Client: The target is the thiamine biosynthesis protein ThiS from Anaerococcus.

Target sequence: MVLINGKEVKIKNEISLYEFLKENKFDPHFVAVEVNQELVKRENFKNFLVKDGYKVEVFSFVGGG

Starting nanobody: QVQLVETGGGLVQPGGSLKLSCAASGSTYSIVIMGWYRQAPGKQRELVATMFKGEPLFSEDSVKGRFTISRDNAKNTVYLQMNSLKPEDTAVYYCNAIVRAGGGRHYWGQGTQVTVSS

Here is the predicted structure of the unmutated complex.
Amino acid sequence: MVLINGKEVKIKNEISLYEFLKENKFDPHFVAVEVNQELVKRENFKNFLVKDGYKVEVFSFVGGG
Amino acid sequence: QVQLVETGGGLVQPGGSLKLSCAASGSTYSIVIMGWYRQAPGKQRELVATMFKGEPLFSEDSVKGRFTISRDNAKNTVYLQMNSLKPEDTAVYYCNAIVRAGGGRHYWGQGTQVTVSS
């Protein structure tokens, strides 16, 4: 199980943070993300793997439109 | 639970500079992100720049190289240094804070007017 904003979700296999965000209905281009209390910069979203037991906190920016 | 107060807006000529300040008070220990948005007449509010704790995260392309976001962590204050101002920078500038609360809660200041005109 992985925590995302305090909610438990399950992952079958390790996936990129980019794909994890999309599966959980976030726009990767308009968020800031901490994993285990550490910022993951946007340029690393596609290369950062989310693993079982991780705590992910997603902070959405306000979009323009 | 968080109050934000912007200062530093005003009238300035093209090419001039302004430094905006946003002081946060209240339950500031939970603030994760502070930043600046702006809204010009007839337009939607747009993100200008954000800072995660002490690290800049985002800067809108049209202001890169001209605007610099910085933070005084001890005072829970963020700044927006605006240089080489243009008439198209005219807008109300809003301070924003995101706190740790159920996926991030936003707080807004009342805004400060920046007018760039001859």

Consultant: All structures and binding outcomes here are computed predictions, with no measurements behind them.

Client: Does the nanobody's V32F/F58M variant represent an improvement in binding?

Consultant: No, a predicted regression. Originally, binder V32 rests against target F59, and binder F58 grazes target R42. The variant cannot be placed reliably, so contacts cannot explain the loss. The starting design remains the incumbent.

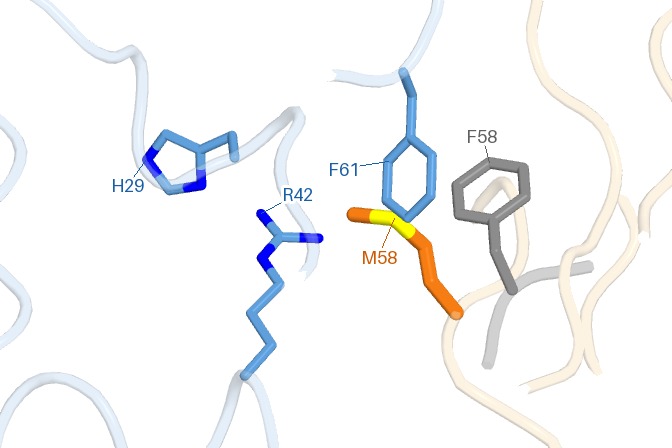
F58M near target H29, R42 and F61, with the old side chain gray, the new one orange and target residues blue. Each close-up shows one of several predicted models, with close polar atoms joined by dashes; the discussion ignores those that don't recur across predictions.

Client: Does F58E/A101S show enhanced affinity over the incumbent?

Consultant: Yes, predicted affinity is enhanced, and both mutations carry forward. In CDR2, E58 forms a salt bridge with the target's helical R42 and meets target F61, which binder H106 releases. CDR3 position 101 has no stable contact either way, so charge pairing is the likelier cause.

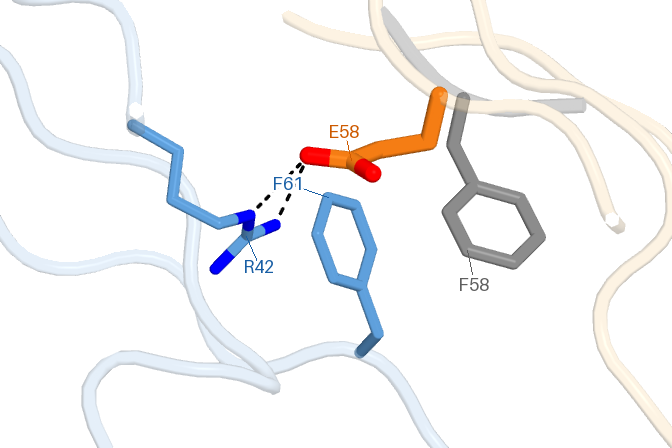
F58E with target R42 and F61.

Client: How does F52L/G102A/G103R change binding?

Consultant: It erodes predicted binding. In CDR2, F52 lies against target E34 and L39, which the smaller leucine scarcely reaches. CDR3 also loses faint contacts with target V58 and F59. Losing the ring may matter, but so may losing two flexible glycines.

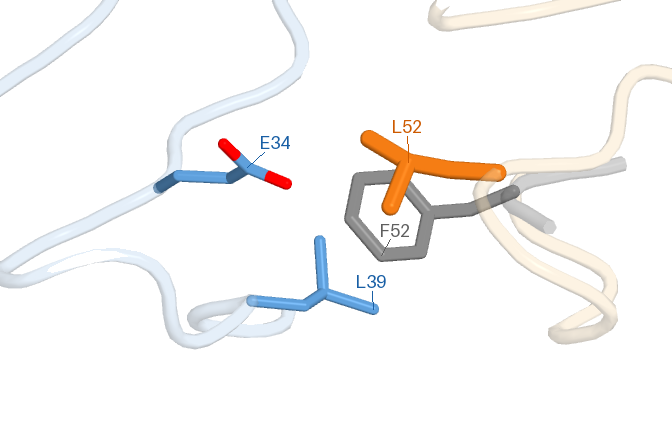
F52L with target E34 and L39.

Client: Is the I33V/L57V version a better binder than the incumbent?

Consultant: No, it is predicted to be poorer. In CDR1, I33 sits against target F59 and F61, whereas valine only brushes the latter. CDR2 position 57 loses light contact with target A32 and F61. Shorter side chains probably fill this hydrophobic patch less well, despite gains elsewhere.

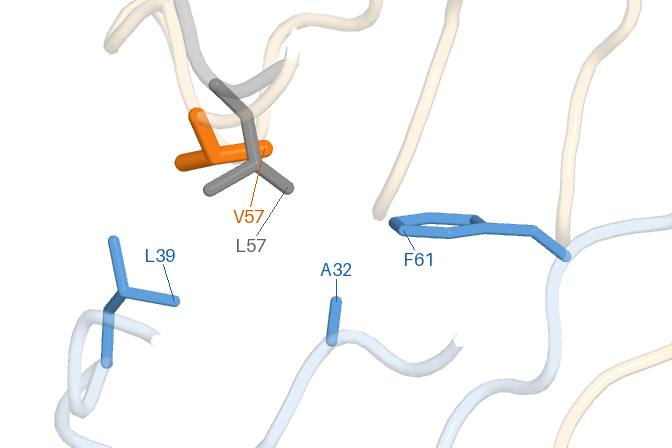
L57V with target A32, L39 and F61.

Client: Is E58Q/G103Y/H106F an improvement?

Consultant: No, a large predicted regression. The binder's neutral Q58 loses the salt bridge to target R42. In CDR3, F106 stays against target V62 but lacks histidine's hydrogen bond to the target's S60 backbone, and Y103 finds no lasting partner. Both polar losses plausibly contribute.

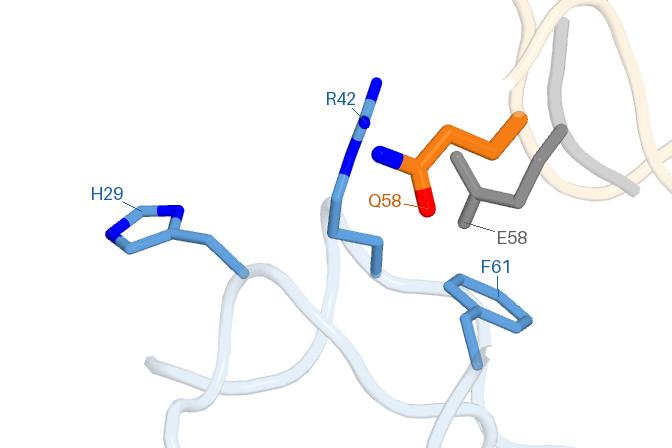
E58Q with target H29, R42 and F61.

Client: Does I33V/F52I/I98N enhance affinity?

Consultant: No, modelled affinity is greatly diminished. Binder positions 33 and 47 let go of target F61, although I52 keeps phenylalanine's partners and new contacts form elsewhere. In CDR3, N98 still meets target F59, but a polar amide probably suits that ring less than isoleucine does.

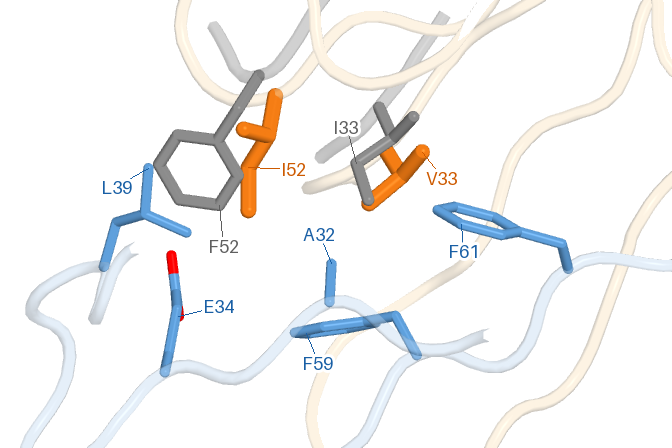
F52I and I33V with target A32, E34, L39, F59 and F61.

Client: Explain briefly how F52L/I98L/H106S changes binding.

Consultant: It severely erodes predicted binding. The replaced residues engage target E34, L39, F59, S60 and V62, so much of the interface changes at once. No trustworthy arrangement emerges for the variant, and no single mutation can be blamed.

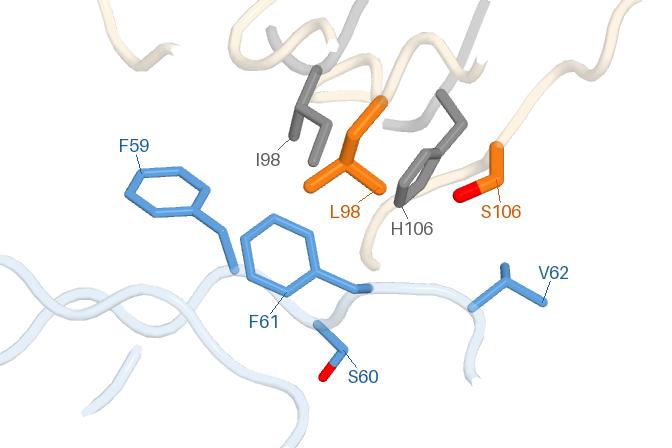
I98L and H106S with target F59, S60, F61 and V62.

Client: Is F52K/K53Y/I98W a better binder?

Consultant: No, it is predicted to be far poorer. Lysine replaces the ring beside target L39, bulky tryptophan replaces the isoleucine against target F59, and tyrosine replaces a CDR2 lysine skimming target E34. The variant's placement is uncertain, so poor fit is only a guess.

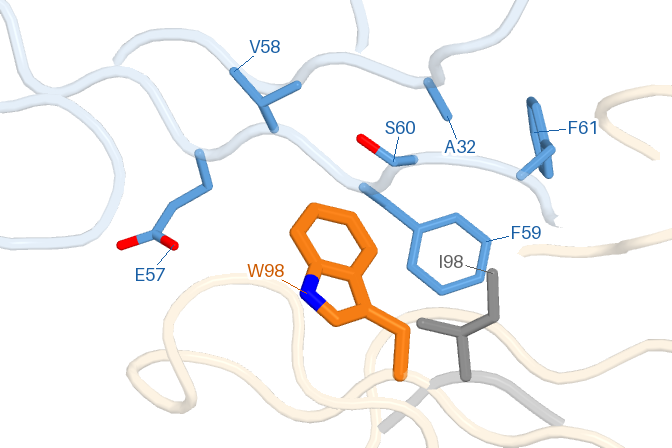
I98W with target A32 and E57 through F61.

Client: Does R100P improve binding?

Consultant: No, it is a computed regression. This CDR3 position trades a salt bridge with target E34 for nonpolar contact with target F59. The cost could come from the missing charge or from proline restricting the loop's backbone.

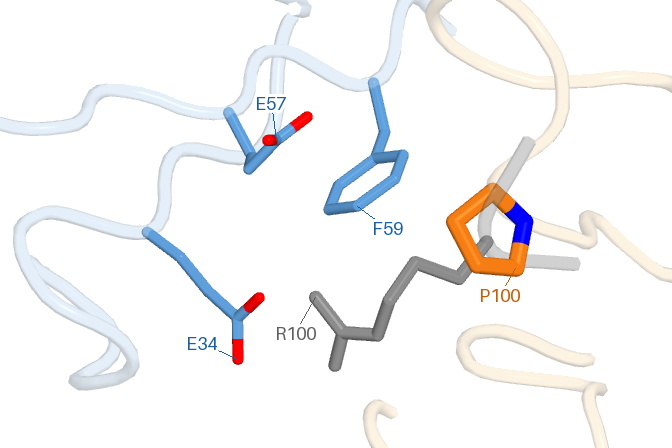
R100P with target E34, E57 and F59.

Client: Does L57I/I98L/G103N show enhanced affinity?

Consultant: No, expected affinity is diminished. Binder I57 presses closer to target F61 but leaves target A32 and L39. Binder L98 retains target F59, while N103 loses glycine's glancing contacts. With gains and losses mixed, this round has no clear explanation.

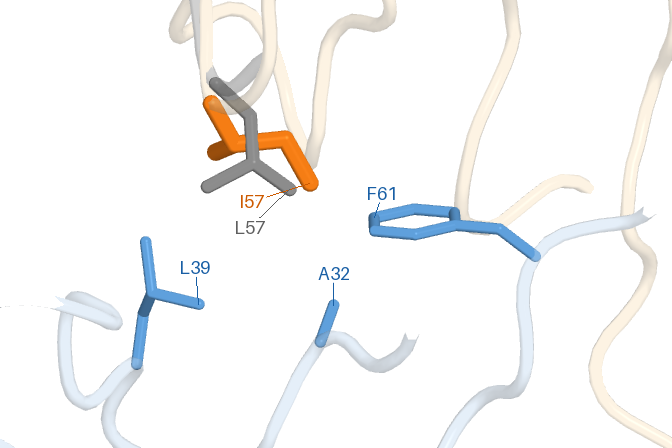
L57I with target A32, L39 and F61.

Client: What does F52L/L57F/I98T do to binding?

Consultant: It sharply erodes predicted binding, even though binder F57 settles against target A32 and F61. Binder L52 loses target E34, and T98 offers target F59 a smaller, more polar surface. Those changes may outweigh the added ring.

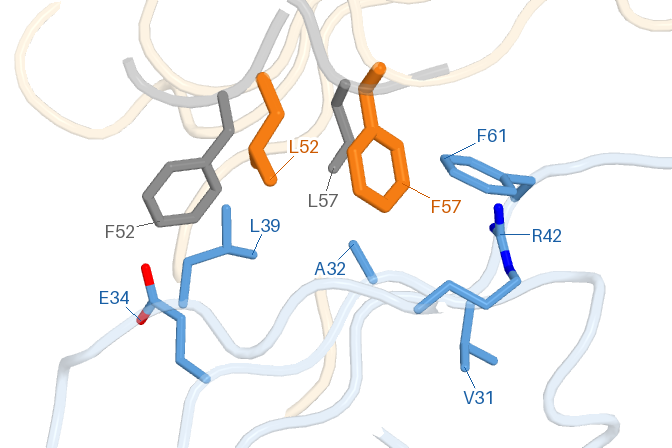
L57F and F52L with target A32, E34, L39 and F61 among the residues drawn.

Client: Is the F52Y version a better binder than the incumbent?

Consultant: Yes, it is the better predicted binder and becomes the incumbent. Tyrosine preserves the ring's contacts with target E34 and L39 and adds a hydrogen bond to that glutamate. The mutation stands alone, so its hydroxyl, a good donor to a carboxylate, probably explains the gain.

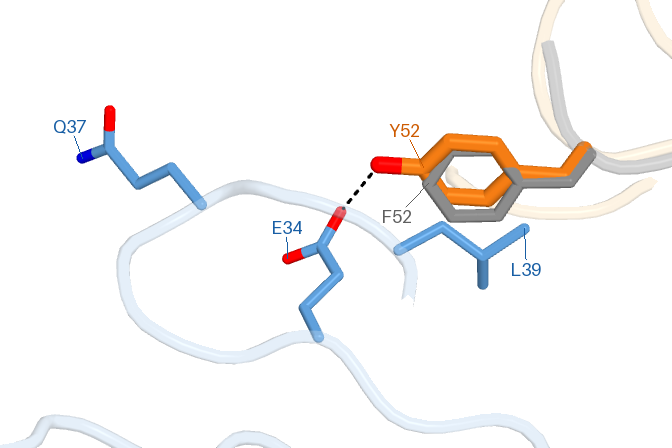
F52Y with target E34, Q37 and L39.

Client: Does I33F represent an improvement?

Consultant: No, a predicted regression. Phenylalanine keeps target F59 and F61 and reaches target A32, while binder K53 gains a salt bridge with target E34. These contacts do not explain the decline, though the ring may crowd the site.

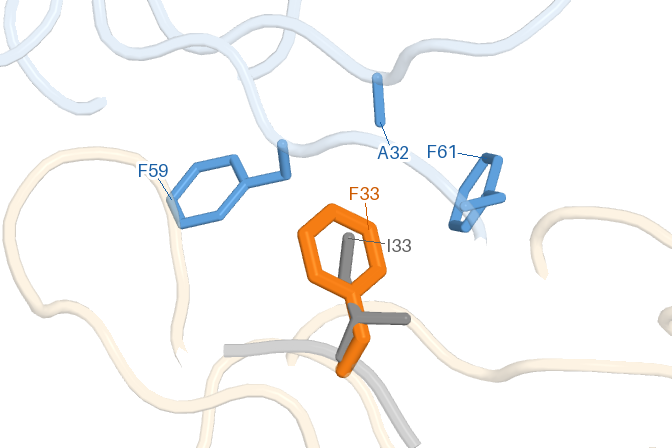
I33F with target A32, F59 and F61.

Client: Does Y52V enhance affinity?

Consultant: No, computed affinity is greatly diminished. Valine loses both the hydrogen bond and the close fit with target E34, and hardly reaches target L39. Framework L47 also leaves target F61. A new salt bridge from binder R100 to target E57 apparently cannot compensate.

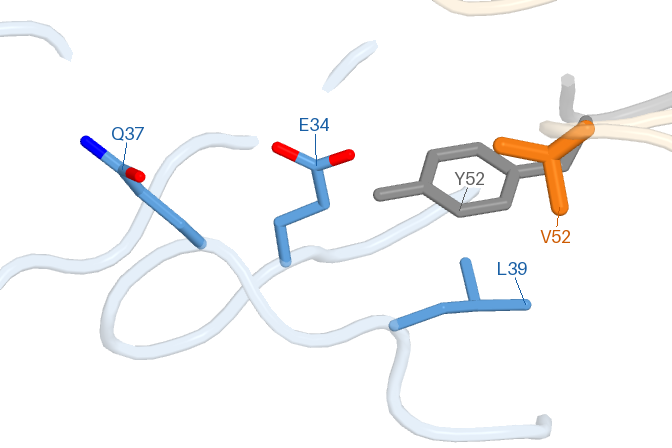
Y52V with target E34, Q37 and L39.

Client: How does I33V/L57T change binding?

Consultant: It erodes modelled binding. Binder V33 only skims target F59 and F61, where isoleucine sits snugly, and T57 loses leucine's light contact with target A32 and L39. Shrinking both side chains together again seems to leave the patch poorly covered.

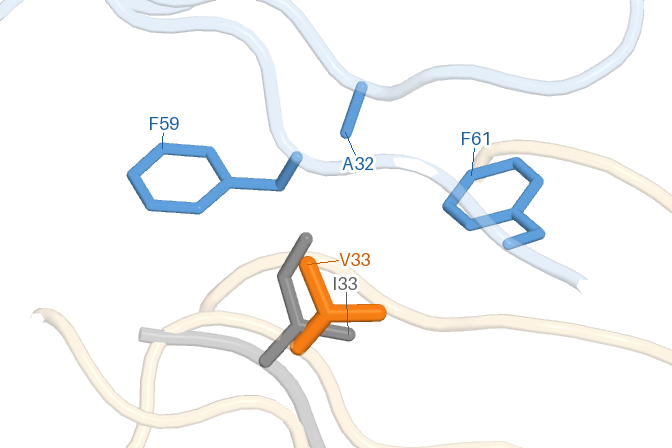
I33V with target A32, F59 and F61.

Client: Is I33V/E58F/R100G a better binder?

Consultant: Yes, it is predicted to be better, and all three mutations carry forward. Salt bridges to target R42 and E34 disappear, and V33 keeps target F61 but loses F59. In exchange, binder F58 and L47 meet target F30, binder L57 closes on target A32, and binder G102 makes a backbone hydrogen bond to target E57. Glycine may let CDR3 settle while the ring extends hydrophobic contact, but this round isolates neither effect.

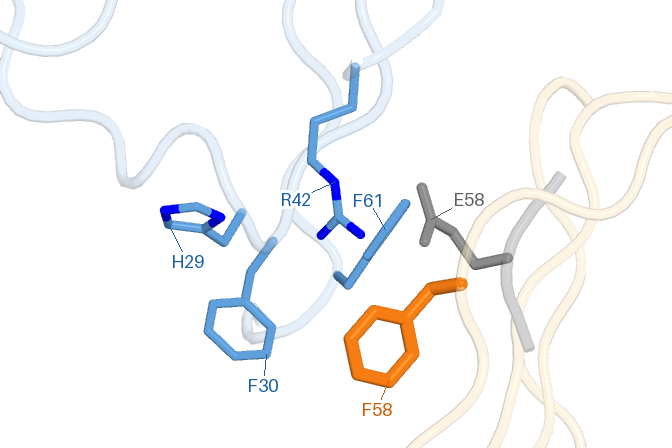
E58F with target H29, F30, R42 and F61.

Client: Is T50M/K53L an improvement?

Consultant: No, a predicted regression. In CDR2, M50 touches target F61 as threonine does, but binder V33 loses that ring and binder L57 loses target A32. The longer methionine may displace its neighbours, although L53 also gives up a faint contact with target E34.

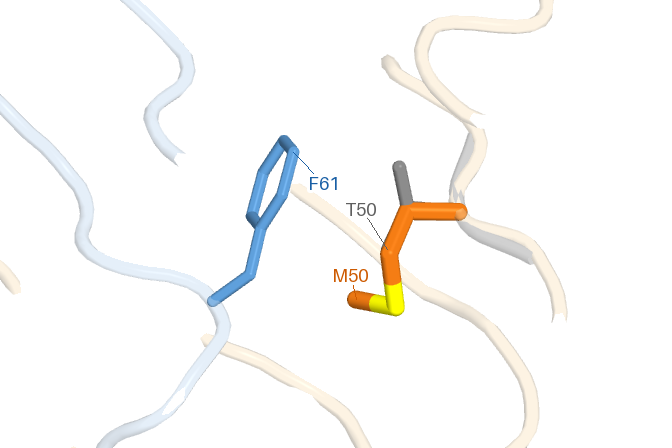
T50M with target F61.

Client: Does V32Y/F58V show enhanced affinity over the incumbent?

Consultant: No, predicted affinity is diminished. In CDR1, Y32 keeps target F59 and adds target E34. However, binder V58 retains target F61 without reaching F30, and binder L57 leaves target L39. Reduced hydrophobic coverage is a plausible cause, though tyrosine's bulk could contribute.

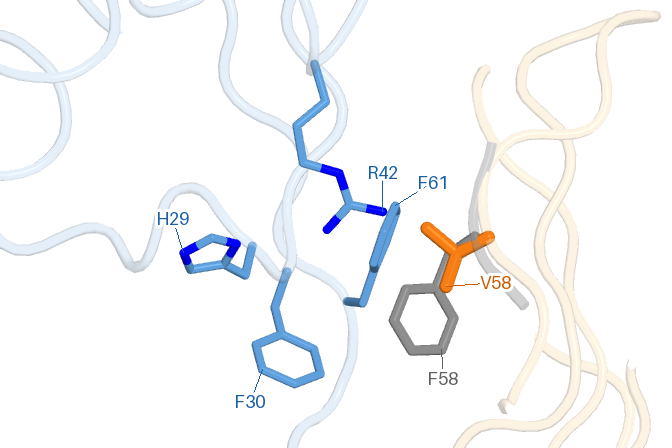
F58V with target H29, F30, R42 and F61.

Client: Which design is best overall?

Consultant: The one carrying I33V/F52Y/R100G/A101S, with position 58 back at its original phenylalanine. It is predicted to bind far better than the start, with a confidently modelled interface.

Final sequence: QVQLVETGGGLVQPGGSLKLSCAASGSTYSIVVMGWYRQAPGKQRELVATMYKGEPLFSEDSVKGRFTISRDNAKNTVYLQMNSLKPEDTAVYYCNAIVGSGGGRHYWGQGTQVTVSS

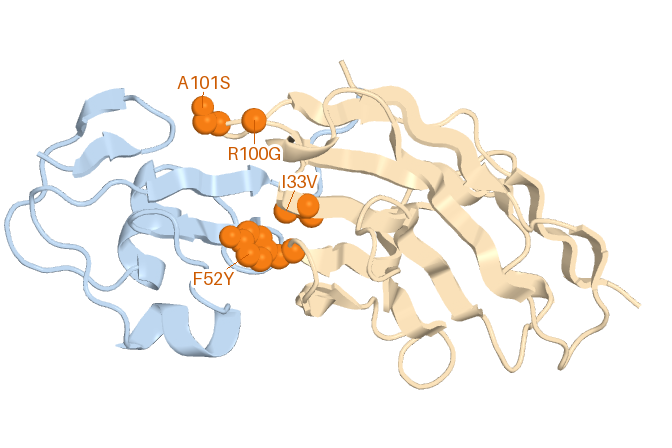
The final complex, with the target pale blue, the binder pale orange and side chains that differ from the start as orange spheres.

Client: What does this target want from a binder?

Consultant: The predictions favor closely fitted cover for its phenylalanines. Binder V32 and I98 meet target F59, while binder V33, L47, T50, L57 and F58 surround target F61. Position 33 accommodates isoleucine or, in the final combination, valine. Position 58 can use glutamate to pair with target R42 or phenylalanine to reach target F30, depending on accompanying mutations.

The clearest single preference is tyrosine at binder position 52, lying against target L39 and hydrogen bonding to target E34. Other polar links complete the modelled interface: binder E55 pairs with target K41, binder H106 and Y37 bond to the target backbone at S60 and F61, and the glycine-rich CDR3 backbone bonds to target N5 and E57.

Single mutations argue against valine at binder position 52, phenylalanine at 33 and proline at 100. More tentatively, combined mutations argue against enlarging 32 or 50, or replacing L57, I98, G103 or H106. Added contacts alone do not ensure better predicted binding.